Researcher: Which surface of the target, the rRNA methyltransferase RlmM, does this minibinder cover?

Target sequence: MNKVVLLCRPGFEKECAAEITDKAGKREIFGFARVKENTGYVIYECYQPEDGEKLISELPFSSLIFARQWFVVGELLQHLPPEDRITPIVGMLQGVVEKGGELRVEVADTNESKELMKFCRKFTVPLRAALRDAGVLTHYETPKRPVVHVFFIAPGCCYTGLFART

Starting binder: DRLTLEEIKENFEWFIKVFSKRLKEFEKKGNDKKIKKYARFYDYYLKRFFKRNGVDFREFLRLAA

Folding the sequences together gives this model.
């Protein structure tokens, strides 16, 4: 995976993007930041495959001033059917090498995201069950295993990925 | 998990540079409300950074002197 989602305060996307671009570049992890103002997140897209994982392993999160959380993601899932968002998400996450120990369904913390936050909380329960049945998650929460992230940017659009616990 | 003192100093200097650049941009536009808002968030972020790394800001200034 070559994409890292960074969560930030809305209005500080430029600062978050400048920070990750500079600090990743100092470690020779080159890429570009995708920024949309007031969304509360930044996507750092590395030029090299698998540099997303490398960045999270090599750059200490404690060095990041403007980010409150980050995680590695794959390709954006778009046009998720309102009647079945679970099947496409499970399909994207199948074939992971290591099972996740926890699921986090997340959205950027903005005023515009309140309804999406309610959806994500309700959606987490059936998605966790489906991911357990598909063997993407362990049957019990396992704190030492990676976290499965599902990050919604709109009701039909999400990023998915795995993040090792720090 | 925690940065060394030298790493904290490097990140603090970087933060000051970025913050100074943003303040200059707001001063050019004459936006006093944004200047005050940004200064408040600057203080918040700096405190959070030092707390995350287990270093008191006042003690850091003494040790970095």
């Amino acid at each position: 995976m070559n994409k890292v989602v960074l969560l930030c305060r809305p209005g500080f996307e430029k600062e978050c993007a400048a920070e990750i671009t500079d600090k990743a570049g100092k470690r020779e992890i080159f890429g570009f930041a995708r920024v949309k103002e007031n969304t509360g997140y930044v996507i750092y897209e590395c030029y090299q495959p698998e540099d997303g994982e490398k960045l999270i392993s090599e750059l200490p999160f404690s060095s990041l001033i403007f980010a409150r959380q980050w995680f590695v993601v794959g390709e954006l899932l778009q046009h998720l059917p309102p009647e079945d968002r679970i099947t496409p998400i499970v399909g994207m996450l199948q074939g992971v090498v290591e099972k996740g120990g926890e699921l986090r369904v997340e959205v950027a913390d903005t005023n515009e995201s309140k309804e999406l936050m309610k959806f994500c909380r309700k959606f987490t329960v059936p998605l966790r069950a489906a991911l357990r049945d598909a063997g993407v998650l362990t049957h019990y929460e396992t704190p030492k295993r990676p976290v499965v992230h599902v990050f919604f940017i709109a009701p039909g659009c999400c990023y998915t990925g795995l993040f090792a616990r720090t | 998990d925690r940065l060394t003192l030298e790493e904290i100093k490097e990140n603090f200097e970087w933060f000051i540079k970025v913050f100074s650049k943003r303040l200059k941009e707001f001063e050019k536009k004459g936006n006093d409300k944004k200047i005050k808002k940004y200064a408040r968030f600057y203080d918040y972020y700096l405190k959070r950074f030092f707390k995350r790394n287990g270093v008191d800001f006042r003690e850091f200034l003494r040790l970095a002197a």

Modeller: It covers a hydrophobic patch formed by the target's F12, I65 and F66, flanked by a helix bearing E15, E19, D22 and K23 and by the stretch from P60 to L64. The structures and binding changes here are all computed, not measured.

Researcher: What does the first step, L3Q/R52E on the binder, do?

Modeller: Computed binding goes down. Binder loop residue L3 originally rests against target P60, S62 and S63, while R52, in helix 2, meets F61 and S62 and hydrogen-bonds to the L64 backbone. Glutamate cannot donate that bond, a possible cause, but the mutant's placement is uncertain.

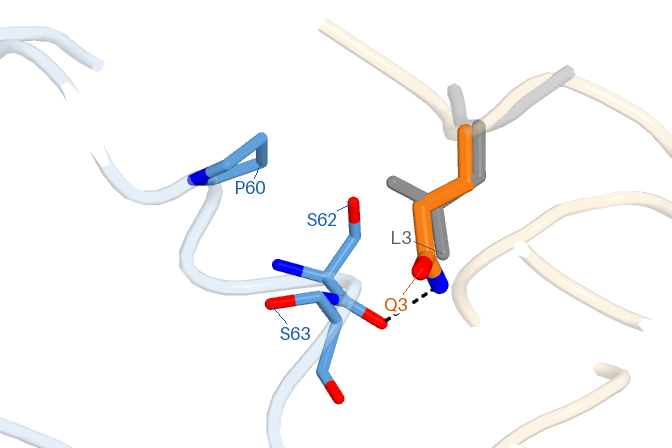
L3Q beside target P60, S62 and S63, with the old side chain gray, the new one orange and target residues blue. In every panel, a dashed line is a polar contact in that particular model; the text counts only contacts that most of the models share.

Researcher: And L3F/Y44W?

Modeller: Predicted affinity decreases. Both side chains grow, including helix 2's Y44, which only grazes target R9 beforehand. With no reliable pose, the contacts cannot explain the loss.

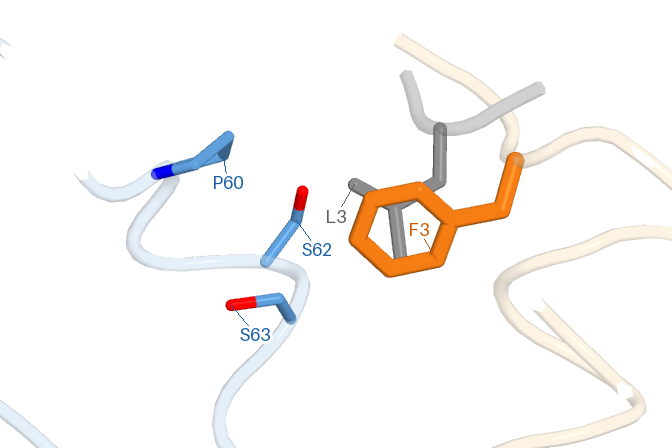
L3F with target P60, S62 and S63.

Researcher: What about W14S/R22E in helix 1?

Modeller: Computed binding goes down sharply. Binder W14 spans target E19, K23, I65 and F66 and hydrogen-bonds to D22, while R22 forms a salt bridge with target E15. The new arrangement is unclear, but serine probably leaves a gap and glutamate may repel E15.

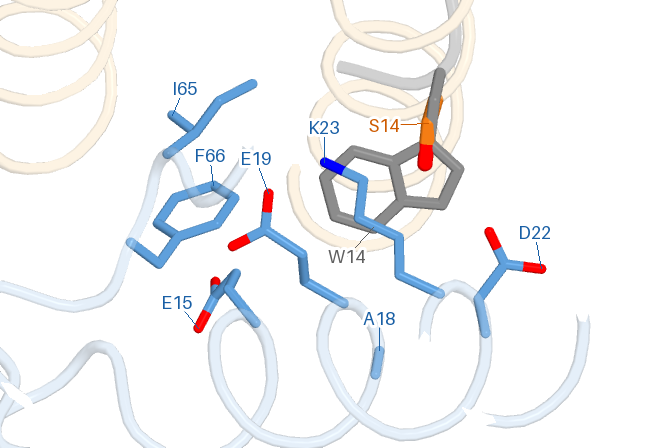
W14S with target E19, D22, K23, I65 and F66.

Researcher: How does L3K fare alone?

Modeller: Predicted affinity is about unchanged, so the start remains the best design so far. Lysine finds no steady partner, and binder D1 loses its bond to target S62. Binder W14 trades target K23 and I65 for A18, and V18 meets target E15. The leucine seems dispensable.

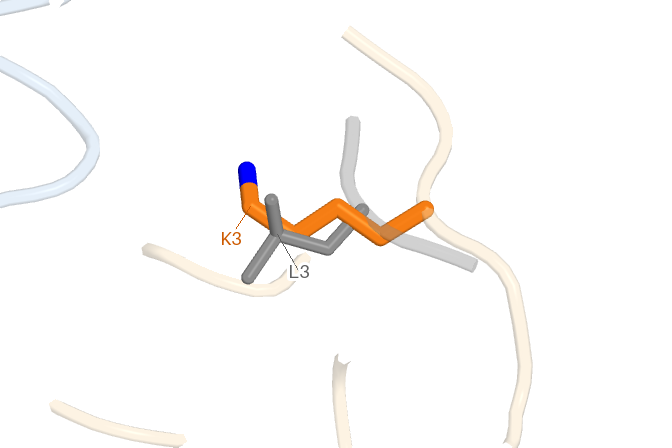
L3K, with the old binder laid onto the new pose and no target residue near enough to draw.

Researcher: Next, N11L/F41E?

Modeller: The pair is expected to hurt. Binder N11, in helix 1, touches target S63 and hydrogen-bonds to K23, a bond leucine's side chain cannot make. F41, in helix 2, lies against target R9 and F12. The mutant has no dependable pose, and either mutation could be responsible.

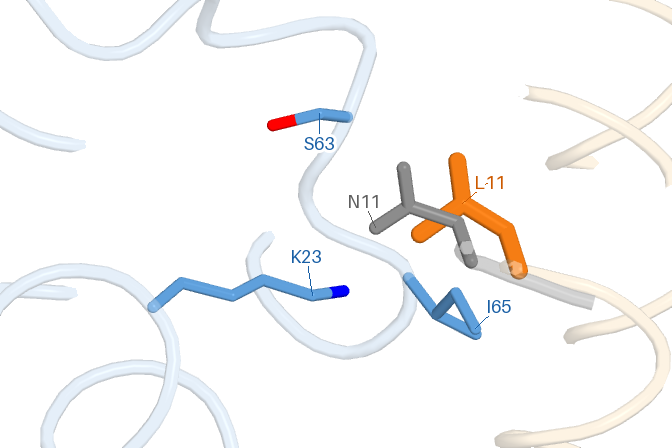
N11L with target K23, S63 and I65.

Researcher: What happens with R2N/R48W?

Modeller: Computed binding goes down. Binder loop residue R2 only brushes target S62, whereas R48, in helix 2, hydrogen-bonds to the I65 backbone. A rigid tryptophan may not reproduce that reach, though its position is unresolved.

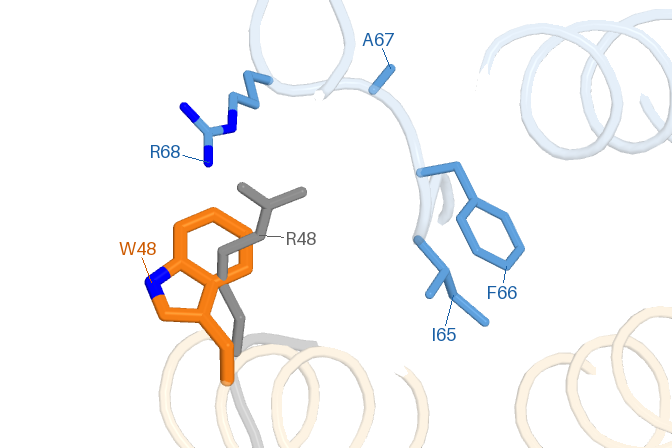
R48W with target I65, F66, A67 and R68.

Researcher: And F15W/R52F?

Modeller: Predicted affinity decreases, again without a trustworthy pose. Binder F15, in helix 1, sits against target I65 and F66, where a larger ring might crowd. Phenylalanine at 52 also cannot bond to the target's L64 backbone.

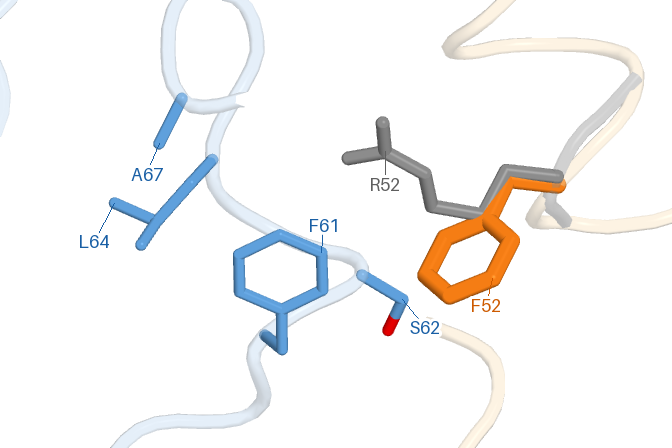
R52F with target F61, S62, L64 and A67.

Researcher: How about F41K/R48W?

Modeller: This is expected to hurt. Lysine replaces the binder ring near the target's positive R9, and the arginine that bonds to target I65 is gone. The geometry is uncertain, and although both R48W designs fall, neither isolates that mutation.

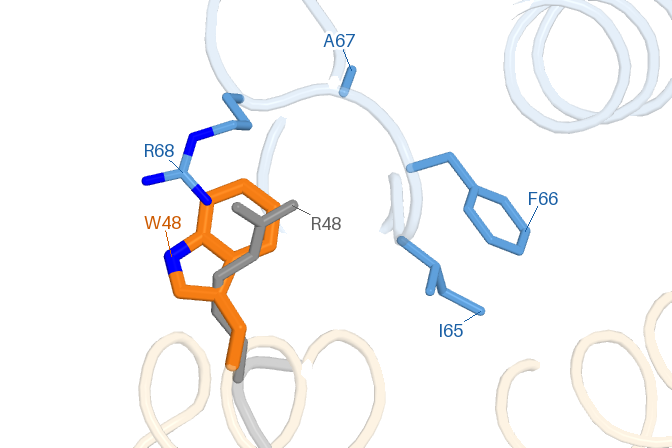
R48W with target I65 through R68.

Researcher: What does R22G do by itself?

Modeller: Computed binding goes down. Glycine removes the binder's salt bridge to target E15 and tends to loosen helices. Either could matter, since the mutant cannot be placed with confidence.

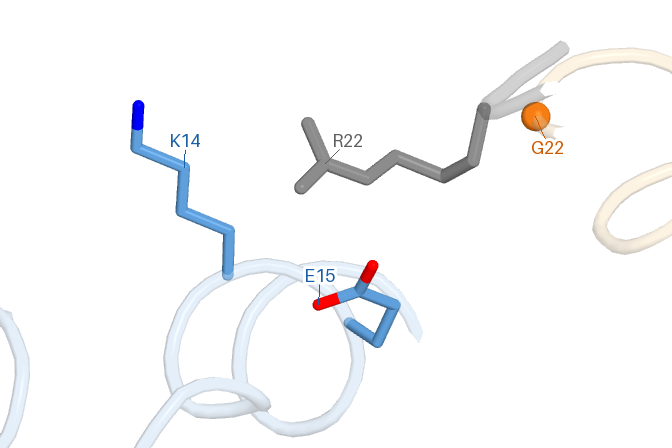
R22G with target K14 and E15.

Researcher: And W14F/R22S?

Modeller: Predicted affinity decreases. Binder F14 touches target E19 and D22 but loses the D22 hydrogen bond and its hold on K23, I65 and F66. Binder S22 hydrogen-bonds to target E15 without the charge pairing, and V18 gains contact there, apparently too little to compensate.

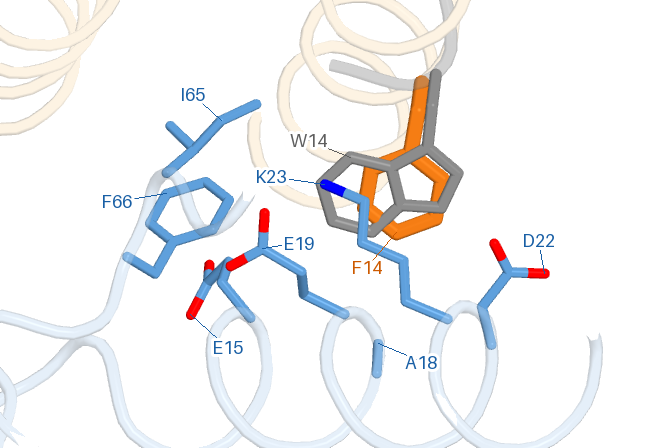
W14F with target E19, D22, K23, I65 and F66.

Researcher: What of R48M/R52F?

Modeller: Computed binding goes down steeply. These binder arginines hydrogen-bond to the target backbone at I65 and L64, respectively, and neither replacement can. Leaving those backbone groups unpartnered is a plausible cause, though no clear pose confirms it.

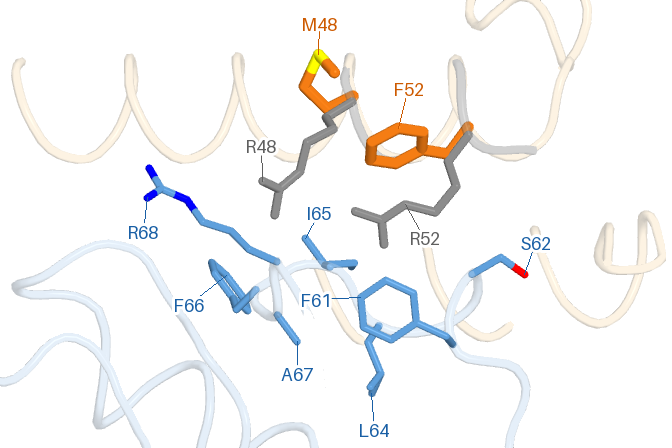
R48M/R52F with target F61, S62, L64, I65 and R68.

Researcher: How does W14F/Y45A compare?

Modeller: Computed binding holds roughly steady, and the start stays. Binder F14 again reaches only target E19 and D22. In helix 2, Y45 lies against target F12, I65 and F66, while alanine just skims the last two. Binder Y42 now meets target F12 and hydrogen-bonds to E15, Y38 bonds to the G11 backbone, and N53 loses one bond to S62.

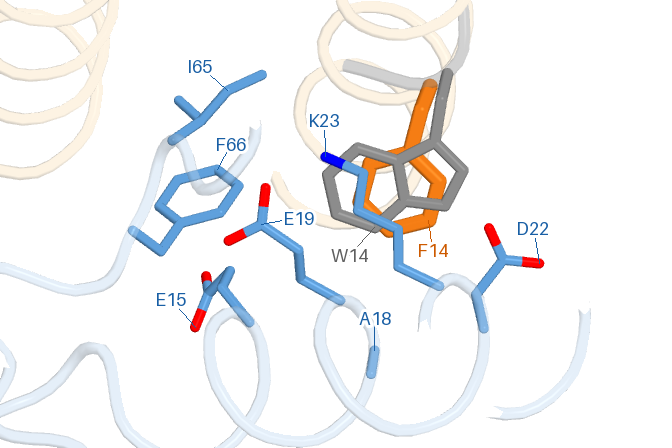
W14F with target E15, E19, D22, I65 and F66.

Researcher: Next, D1E/F41D?

Modeller: The combination is expected to hurt. Binder D1 bonds to target S62 through its backbone, which glutamate could also do, and aspartate replaces the ring beside target R9 and F12. A charge next to F12 may be unwelcome, but the pose is too doubtful to say.

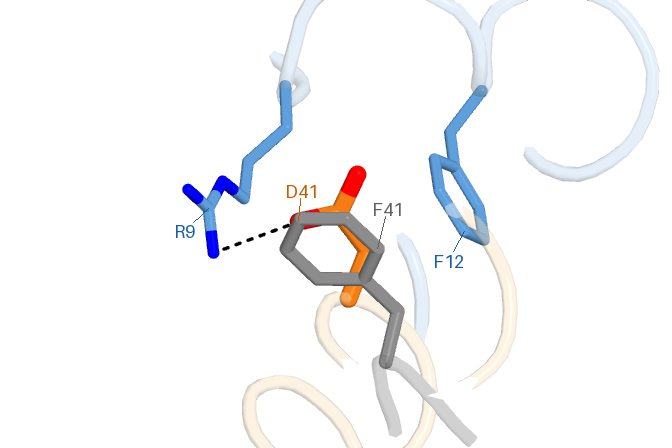
F41D with target R9 and F12.

Researcher: And Y45A alone?

Modeller: Predicted affinity increases greatly, making this the best design so far. Alanine gives up most of the tyrosine's contact with target F12, I65 and F66, and binder N53 loses a bond to S62. However, binder F41 reaches target F66, and Y42 settles against F12 and hydrogen-bonds to E15. The tyrosine at 45 probably keeps its neighbours from seating well. Since adding W14F erases the gain, the tryptophan evidently matters too.

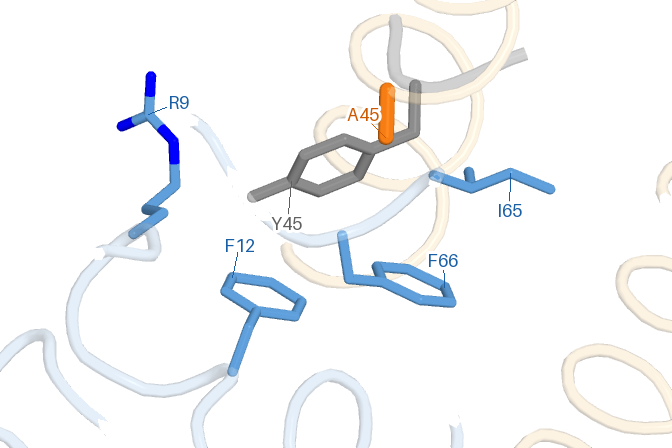
Y45A with target R9, F12, I65 and F66.

Researcher: On that design, what does Y42F/A45M do?

Modeller: Computed binding goes down by a large margin. Without its hydroxyl, binder F42 keeps target F12 and F66 but loses E15, hydrogen bond included. M45 presses against target F12 and F66, while binder W14 loses I65 and F41 loses F66. Both the missing bond and renewed crowding could contribute.

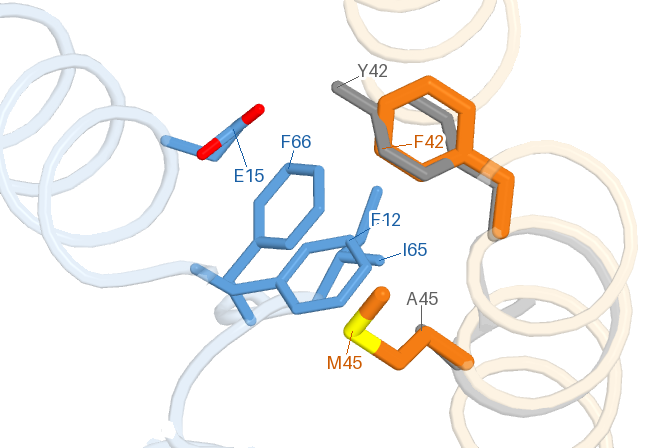
Y42F/A45M with target F12, E15, I65 and F66.

Researcher: What about K37E?

Modeller: Predicted affinity hardly moves, so Y45A alone is kept. Binder K37, in helix 2, only grazes target F12, and glutamate makes no lasting contact. Binder Y38 slips off target E15. Charge seems to matter little at this edge.

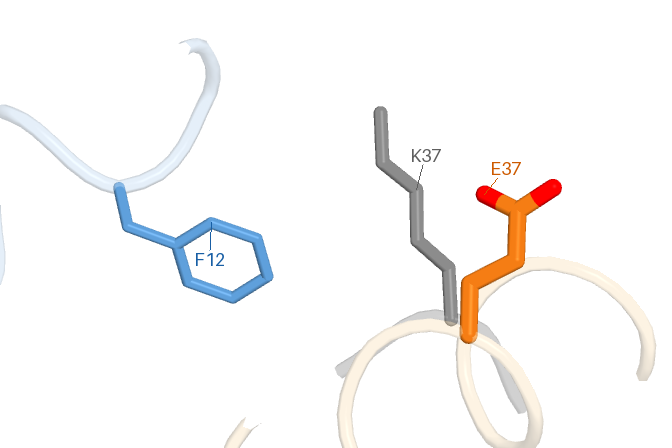
K37E with target F12.

Researcher: And V18L/F41G?

Modeller: The pair is expected to help and is carried forward. In helix 1, leucine fills space against target E15 and F66 that valine scarcely reaches. Glycine gives up the ring's packing with target R9, F12 and F66, while binder A45 settles against I65. The helices may fit more closely, but neither mutation can be credited alone. Position 41 evidently need not be aromatic.

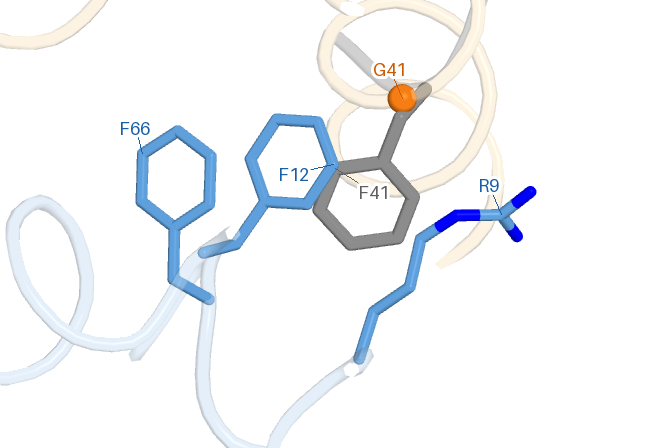
F41G with target R9, F12 and F66.

Researcher: Which design is best overall?

Modeller: The one carrying V18L/F41G/Y45A. Its predicted affinity is far above the start's, and its modelled interface is confident.

Final binder: DRLTLEEIKENFEWFIKLFSKRLKEFEKKGNDKKIKKYARGYDYALKRFFKRNGVDFREFLRLAA

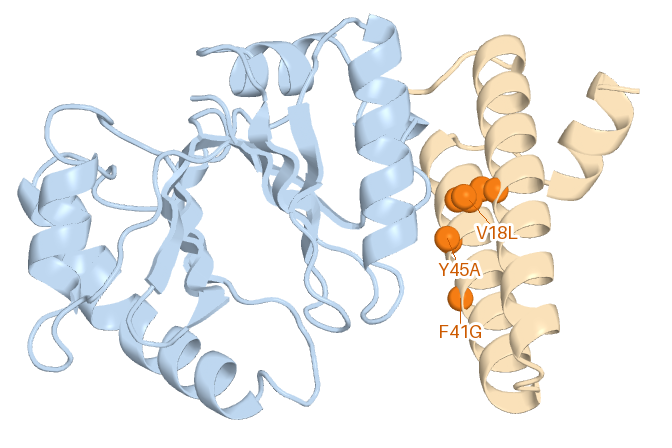
The final complex, with the target pale blue, the binder pale orange and side chains that differ from the start as orange spheres.

Researcher: So what does this target want from a binder?

Modeller: The predictions favor covering target F12, I65 and F66 snugly, using binder W14, F15, L18, Y38, Y42 and F49 around a small residue at 45, with glycine tolerated at 41. Groups that both pack and hydrogen-bond suit the acidic rim: tryptophan at 14 for target D22, and tyrosine at 42 for E15. Binder N11, R52 and N53 supply bonds to target K23 and the backbone around S62 to A67.

The predictions also favor keeping the binder's arginines at 22 and 48, though the reason is less clear in the final model, where R22 lacks its salt bridge and R48 lies near the target's like-charged R68. Binder positions 3 and 37 look more forgiving. Avoid bulk at 45, a smaller ring at 14 and glycine at 22. On the weaker evidence of paired mutations, also avoid charges at 41, losing the hydroxyl at 42 and replacing R52 with a side chain that cannot donate hydrogen bonds.